# Side-chain edits to a minibinder against an Inquilinus carrier domain

The target is a carrier domain-containing protein from Inquilinus, and the sequence used may represent just one domain of it. Its binding site is a mostly helical surface, with adjoining loops, that mixes hydrophobic, polar and charged side chains.

Target sequence: MANGAKPTQEQIQAAARDLLAPLLDMEAKDIDLSRNLPDCGLNSILAVQLASGLREKLGIEVPSELVLRSRTVGELSRALAAQA

Starting minibinder, 94 residues: SNKDREELIRDLAELLVKDVEDVDDEDIERFVERNKDKGSEEDLRLLAELFLGEMRKYKRGEISEEELDRIKRRQFGDSYDQIIRAAREIKRRQ

A model of the two together, with the target as the first chain:
């Protein structure tokens, strides 16, 4: 947990980009918030790996259907931040 | 990791060894148990069920092979081809 508090939307965004970069063979800086992740090669198997990484890195609940439905880092981070 | 992905592909392929209409909850739970170090049980169960869904429709004649392939490539990308190849390999050895 960063700073001993629940993560901010910005912290979730950064973690997601850092996890996605090696999964998609991209640099994190090239994964902006609106980038369509399926177009970059994200599939259902990689989405499971992303969910697992987010749980480990951030210590938060990550609903499986949310990750599988999310198309962008912006969408994913907003939804995770909203779930308290 | 690449290793976790390869193991998931192989274990999804195992689900196709029997007729997809005969794949039951026990088969899915075995997949989940084998892979529980790679994701939550809920994620893994949903992955297996997602993978099997349109395959059952195809077996029932509800969608064409072309439509099945289109859906699966959208869901799984290149991993779909890897899963199918692995399943054919497993069946050939039996």
């Amino acid at each position: 947990m960063a700073n001993g508090a629940k993560p901010t939307q910005e912290q979730i965004q950064a973690a997601a980009r850092d996890l996605l970069a090696p999964l998609l063979d991209m640099e994190a800086k090239d994964i902006d918030l609106s980038r369509n992740l399926p177009d970059c090669g994200l599939n259902s198997i990689l989405a499971v790996q992303l969910a697992s990484g987010l749980r480990e890195k951030l210590g938060i609940e990550v609903p499986s259907e949310l990750v599988l439905r999310s198309r962008t880092v912006g969408e994913l981070s907003r939804a995770l931040a909203a779930q308290a | 990791s690449n290793k976790d992905r390869e193991e998931l592909i192989r274990d999804l392929a195992e689900l196709l060894v029997k007729d997809v209409e005969d794949v039951d909850d026990e088969d899915i739970e075995r997949f989940v148990e084998r892979n529980k170090d790679k994701g939550s049980e809920e994620d893994l169960r949903l992955l297996a069920e997602l993978f099997l869904g349109e395959m059952r429709k195809y077996k029932r004649g509800e969608i064409s092979e072309e439509e099945l392939d289109r859906i699966k490539r959208r869901q799984f990308g290149d991993s779909y081809d890897q899963i199918i190849r692995a399943a054919r390999e497993i069946k050939r050895r039996q």

All structures and effects on binding were computed, not measured. Each round tested one binder edit against the reference, meaning the best design up to that point.

## Round 1: F to L at position 51

Changing F to L at position 51, in binder helix 3, was predicted to strengthen binding. Neither side chain made steady contact with the target, so the contacts did not explain the gain. Leucine may have fitted the binder's own fold better. The edit was carried forward.

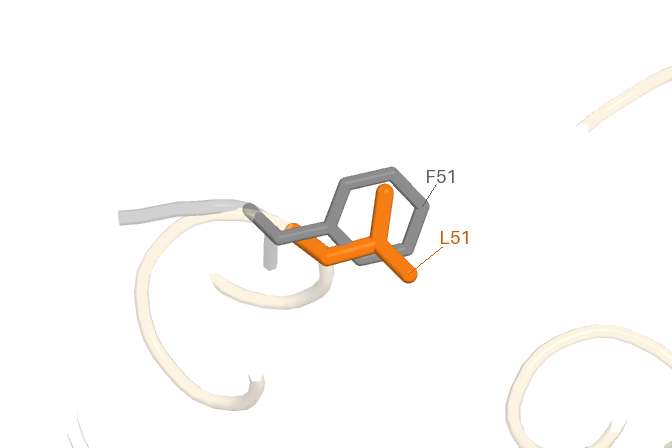
F to L at position 51, with the old side chain gray and the new one orange; target residues, blue in the close-ups, are too distant to appear here. In every panel, a dashed line is a polar contact in that particular model; the text goes by what most predictions agree on, which may be fewer bonds.

## Round 2: L to A at position 47

With L to A at position 47, in helix 3, the modelled interaction got much weaker. Leucine had rested against target S44, I45 and V48, whereas the alanine variant could not be placed reliably on the target. A methyl group was probably too small to cover this largely hydrophobic patch. L47 stayed.

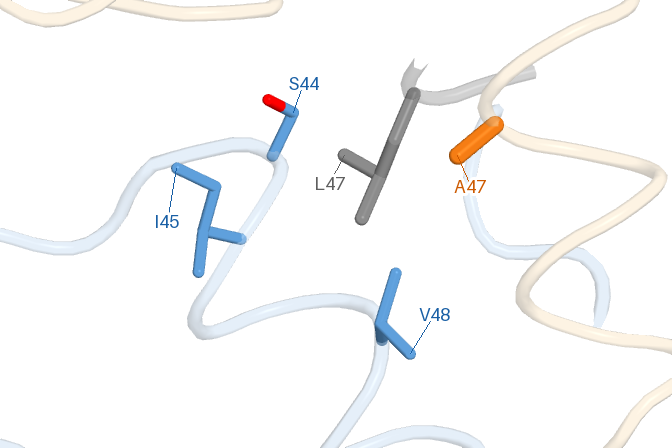
L to A at position 47, with target S44, I45 and V48.

## Round 3: S to P at position 40

The edit S to P at position 40, in a binder loop, left predicted binding about the same. Both residues only grazed target S52 and R55. The stiffer proline seemed to be tolerated at this margin, although binder D43 lost its packing against target S64. The reference was unchanged.

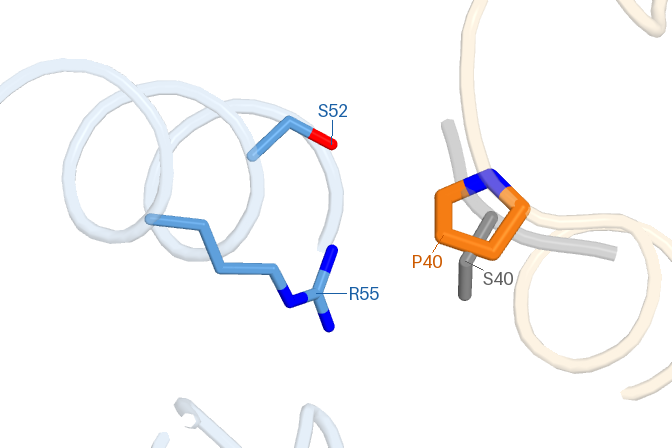
S to P at position 40, with target S52 and R55.

## Round 4: F to Y at position 76

The design with F to Y at position 76, in helix 4, was far inferior by the score. Both rings lay against target S44 and I45, and the backbone hydrogen bond to target N43 persisted, so the contacts offered no explanation. Possibly the added hydroxyl lacked room or a polar partner. F76 was retained.

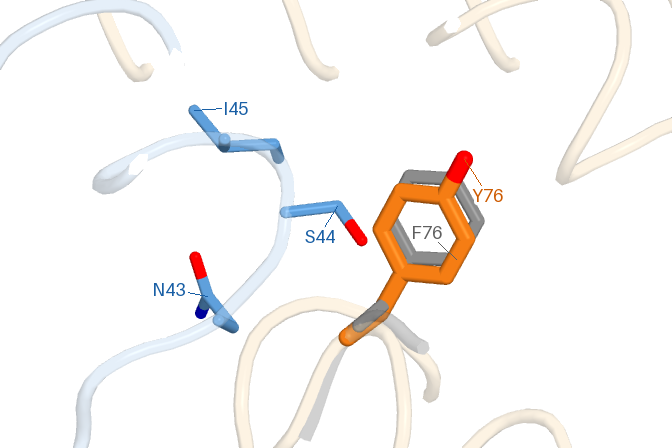
F to Y at position 76, with target N43, S44 and I45.

## Round 5: L to E at position 47

Changing L to E at position 47 was predicted to weaken binding. Glutamate kept leucine's contacts with target S44, I45 and V48 and added a hydrogen bond to S44, while binder F76 stopped packing against that serine. The cost of partly burying a charge beside hydrophobic residues probably outweighed the new bond. The edit was dropped.

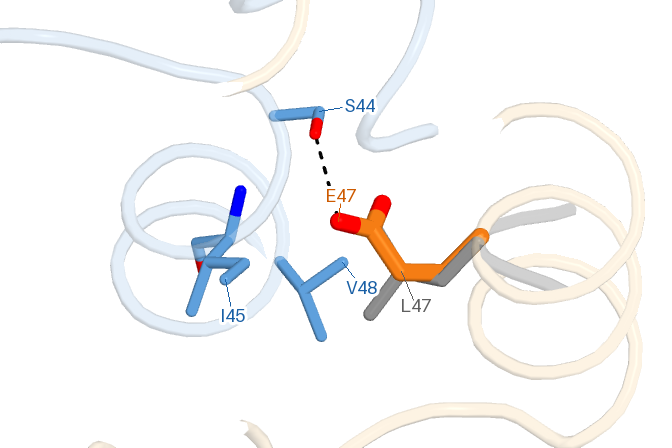
L to E at position 47, with target S44, I45 and V48.

## Round 6: G to Y at position 39

After G to Y at position 39, in the loop before helix 3, the modelled interaction got stronger. Glycine had scarcely reached target V48 and S52. Tyrosine lay against both, as well as target Q49, with which it formed a hydrogen bond.

Elsewhere, binder R5 and I9 gained contact with target I45, and binder S1 lost its backbone hydrogen bond to target Q49. The ring likely helped by covering helical surface that glycine had left open, and the new helix 1 contacts may have contributed. This design became the reference.

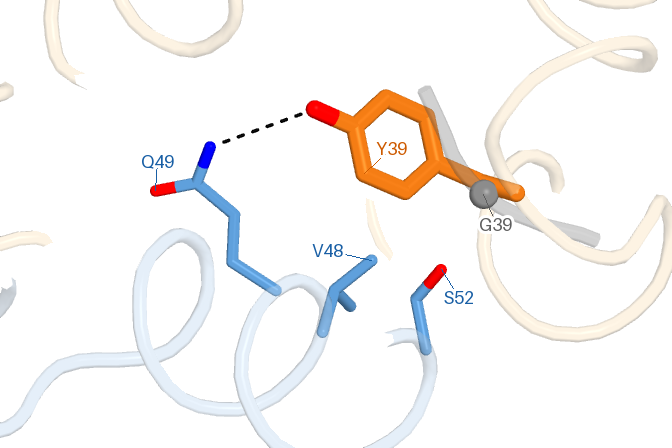
G to Y at position 39, with target V48, Q49 and S52.

## Round 7: F to L at position 76

The variant with F to L at position 76 was expected to be a much weaker binder. Leucine preserved the backbone hydrogen bond to target N43 and the contact with I45, but not that with S44. Binder L46 also lost touch with target E65. Hydrophobicity alone apparently could not replace the ring's size and flat shape, and F76 stayed.

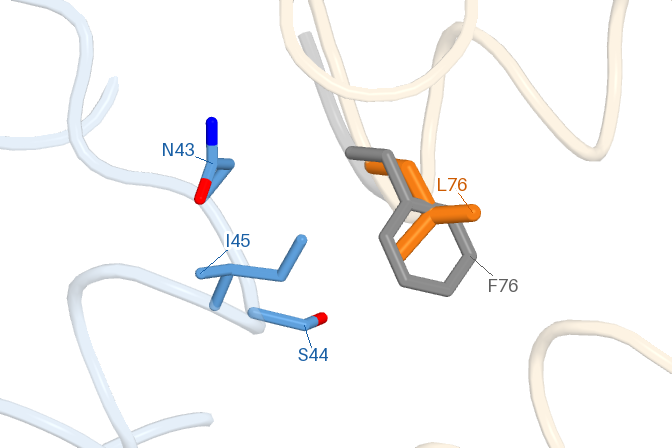
F to L at position 76, with target N43, S44 and I45.

## Round 8: F to T at position 76

Changing F to T at position 76 was predicted to weaken binding greatly. The backbone still bonded to target N43, but the short side chain reached neither S44 nor I45, the likely source of the loss. Binder L46 gained contact with target S64, while binder R74 came near target R71, a potentially repulsive pairing. The reference stood.

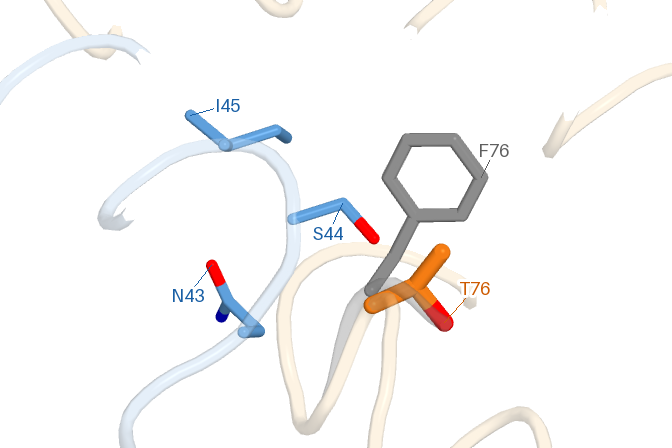
F to T at position 76, with target N43, S44 and I45.

## Round 9: L to Y at position 46

By the score, L to Y at position 46, in helix 3, was about level with the reference. Leucine had touched target E65, and tyrosine leaned on target L68 instead. One contact seems to have been traded for another of similar value. The edit was not kept.

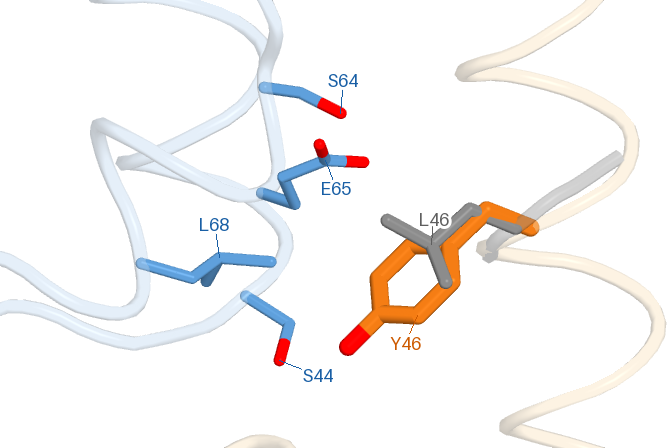
L to Y at position 46, with target S44, S64, E65 and L68.

## Round 10: I to L at position 9

The modelled interaction hardly changed with I to L at position 9, in helix 1. Either isomer provided a hydrophobic partner for target I45. Binder L12 and L46 lost contact with target I45 and E65 respectively, and binder S79 lost its hydrogen bond to target N43, suggesting that these interactions were dispensable here. I9 stayed.

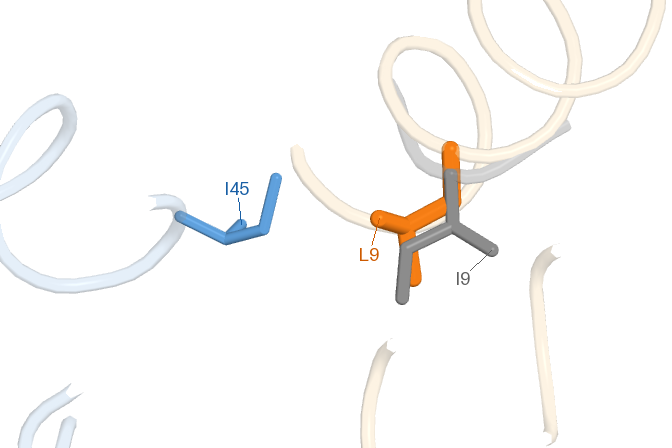
I to L at position 9, with target I45.

## Round 11: L to V at position 50

The design with L to V at position 50, in helix 3, was inferior by the score. Both residues merely brushed target S44. The hydrogen bond from binder S79 to target N43 disappeared, but it had also done so without penalty in round 10, so the contacts explained little. Valine, shorter and less favorable in helices, may have supported the binder's fold less well. L50 was retained.

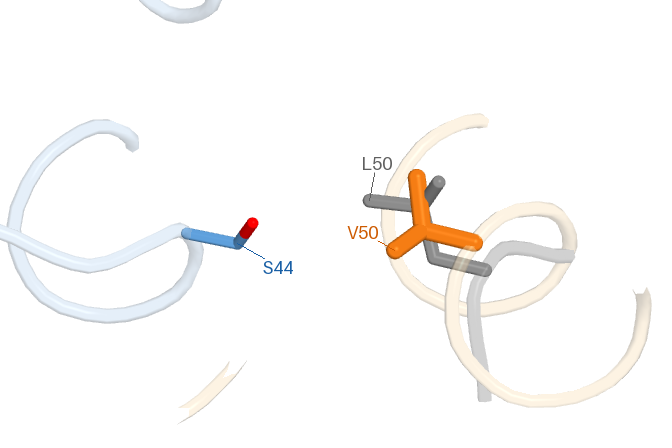
L to V at position 50, with target S44.

## Round 12: F to Q at position 76

With F to Q at position 76, the modelled interaction became far weaker. Glutamine only skimmed target N43 and S44, giving up the ring's packing and the backbone hydrogen bond. Neighboring binder Q75 lost its backbone hydrogen bonds with target S44, and binder I9 parted from target I45. A flexible polar side chain apparently could not hold this segment in place. The edit was discarded.

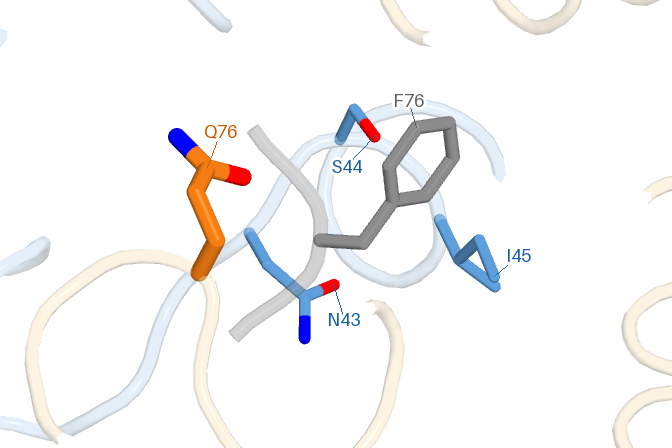
F to Q at position 76, with target N43, S44 and I45.

## Round 13: D to N at position 43

The variant with D to N at position 43, in helix 3, was expected to be a stronger binder. Aspartate had touched target V48, formed a salt bridge with R55 and hydrogen-bonded to S64. Asparagine gave up the salt bridge but kept the rest, adding packing against target P63 and S64 and hydrogen bonds to the backbone of V62 and S64. Unlike a carboxylate, an amide can donate hydrogen bonds as well as accept them, which probably suited this exposed backbone.

Target R55 found a new partner in the backbone of binder K38. Meanwhile, binder I9 and L12 lost contact with target I45, and binder Y39 lost its hydrogen bond to target Q49. The edit joined those at positions 39 and 51 in the reference.

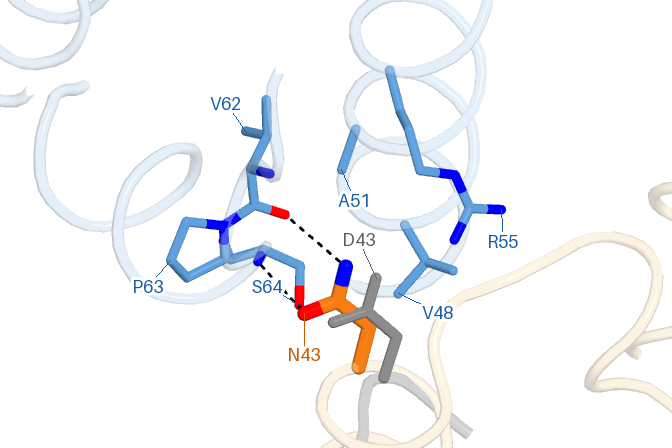
D to N at position 43, with target V48, R55, V62, P63 and S64.

## Round 14: D to R at position 4

Changing D to R at position 4, in helix 1, made little difference to predicted binding. Aspartate had been in marginal contact with target Q49. Arginine formed a salt bridge with target E56, and binder S1 regained its backbone hydrogen bond to target Q49. Competition from water may have left these peripheral bonds with little net value. D4 stayed.

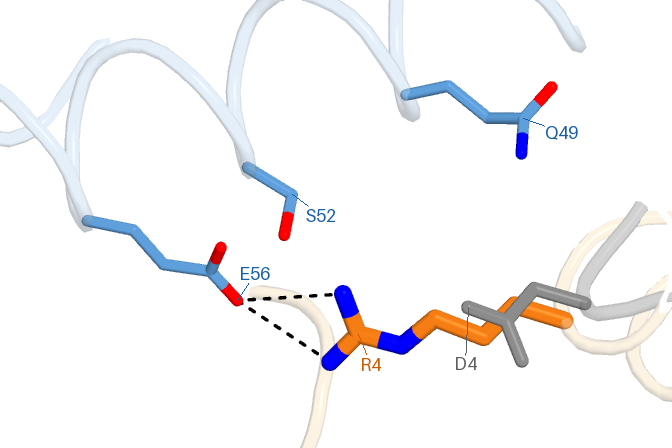
D to R at position 4, with target Q49, S52 and E56.

## Round 15: F to R at position 76

By the score, F to R at position 76 was far inferior. Arginine lay against target G41 and abandoned phenylalanine's contacts with N43, S44 and I45. Binder Q75 exchanged the hydrogen bonds made by its own backbone for a side-chain bond to the backbone of target S44. Binder K38 lost its bond to target R55, while binder L12 and I83 met target I45. The long, charged side chain seemed to force a poorer arrangement, and the edit was dropped.

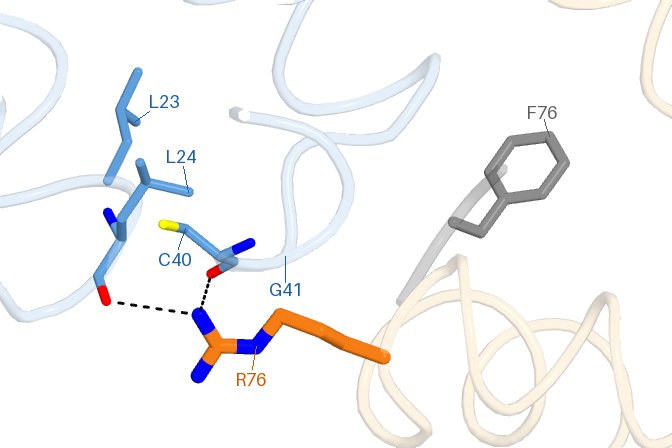
F to R at position 76, with the old binder overlaid on the new pose and target L23, L24, C40 and G41 drawn.

## Round 16: R to N at position 5

The edit R to N at position 5, in helix 1, was predicted to weaken binding sharply. Arginine had stretched across target I45, L46 and Q49 and hydrogen-bonded to Q49. Asparagine retained only the packing against Q49, although binder L12 regained contact with target I45. Arginine's reach probably mattered, since its long stem can cover hydrophobic residues while its tip makes polar bonds. R5 was retained.

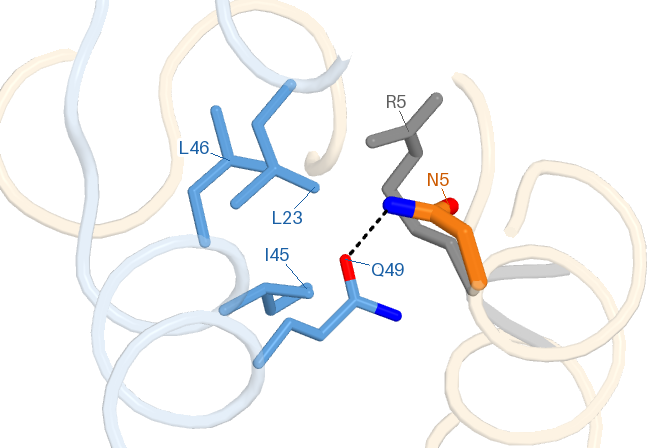
R to N at position 5, with target L23, I45, L46 and Q49.

## Round 17: N to I at position 43

After N to I at position 43, the modelled interaction got much weaker. Isoleucine still touched target V48 and S64, but lost the contact with P63 and the hydrogen bonds to V62 and S64. Binder L46 gained contact with target L68. Together with round 13, this suggested that the position depended on hydrogen bonding more than on hydrophobic bulk. The reference stood.

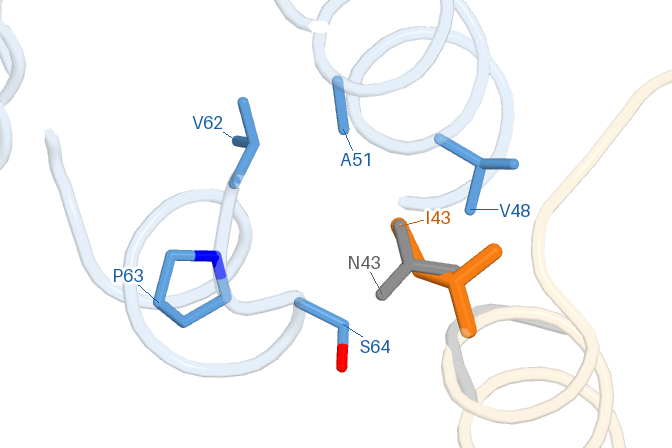
N to I at position 43, with target V48, A51, V62, P63 and S64.

## The resulting design

The best design was the reference from round 13, combining F to L at position 51, G to Y at position 39 and D to N at position 43. It was far superior to the starting design by the score, and its interface was predicted with confidence.

Final sequence: SNKDREELIRDLAELLVKDVEDVDDEDIERFVERNKDKYSEENLRLLAELLLGEMRKYKRGEISEEELDRIKRRQFGDSYDQIIRAAREIKRRQ

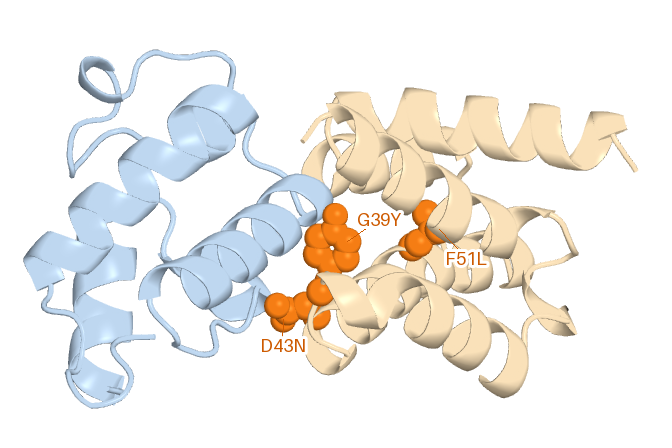
The whole final complex, with the target pale blue, the binder pale orange and the side chains that differ from the start as orange spheres.

## What this target wants from a binder

The predictions favored closely fitting hydrophobic cover for target S44, I45 and V48, supplied by binder L47 and F76, with the backbone of binder Q75 and F76 bonding to target S44 and N43 respectively. They argued against alanine or glutamate at position 47 and strongly against every replacement tried at position 76, even tyrosine and leucine.

Around that patch, they favored the binder's long R5 across target I45, L46 and Q49, and its aromatic Y39 over target V48, Q49 and S52. At binder position 43 they preferred an amide able to bond to the backbone of target V62 and S64. Shortening position 5 to asparagine or putting isoleucine at position 43 carried a large predicted cost.

Leucine was preferred to valine at binder position 50 and to phenylalanine at position 51, perhaps for the sake of the binder's fold. The edits tried at binder positions 4, 9, 40 and 46 were roughly neutral, even one that added a salt bridge. Overall, the predictions favored side-chain fit and hydrogen bonding to the target's backbone over added charge.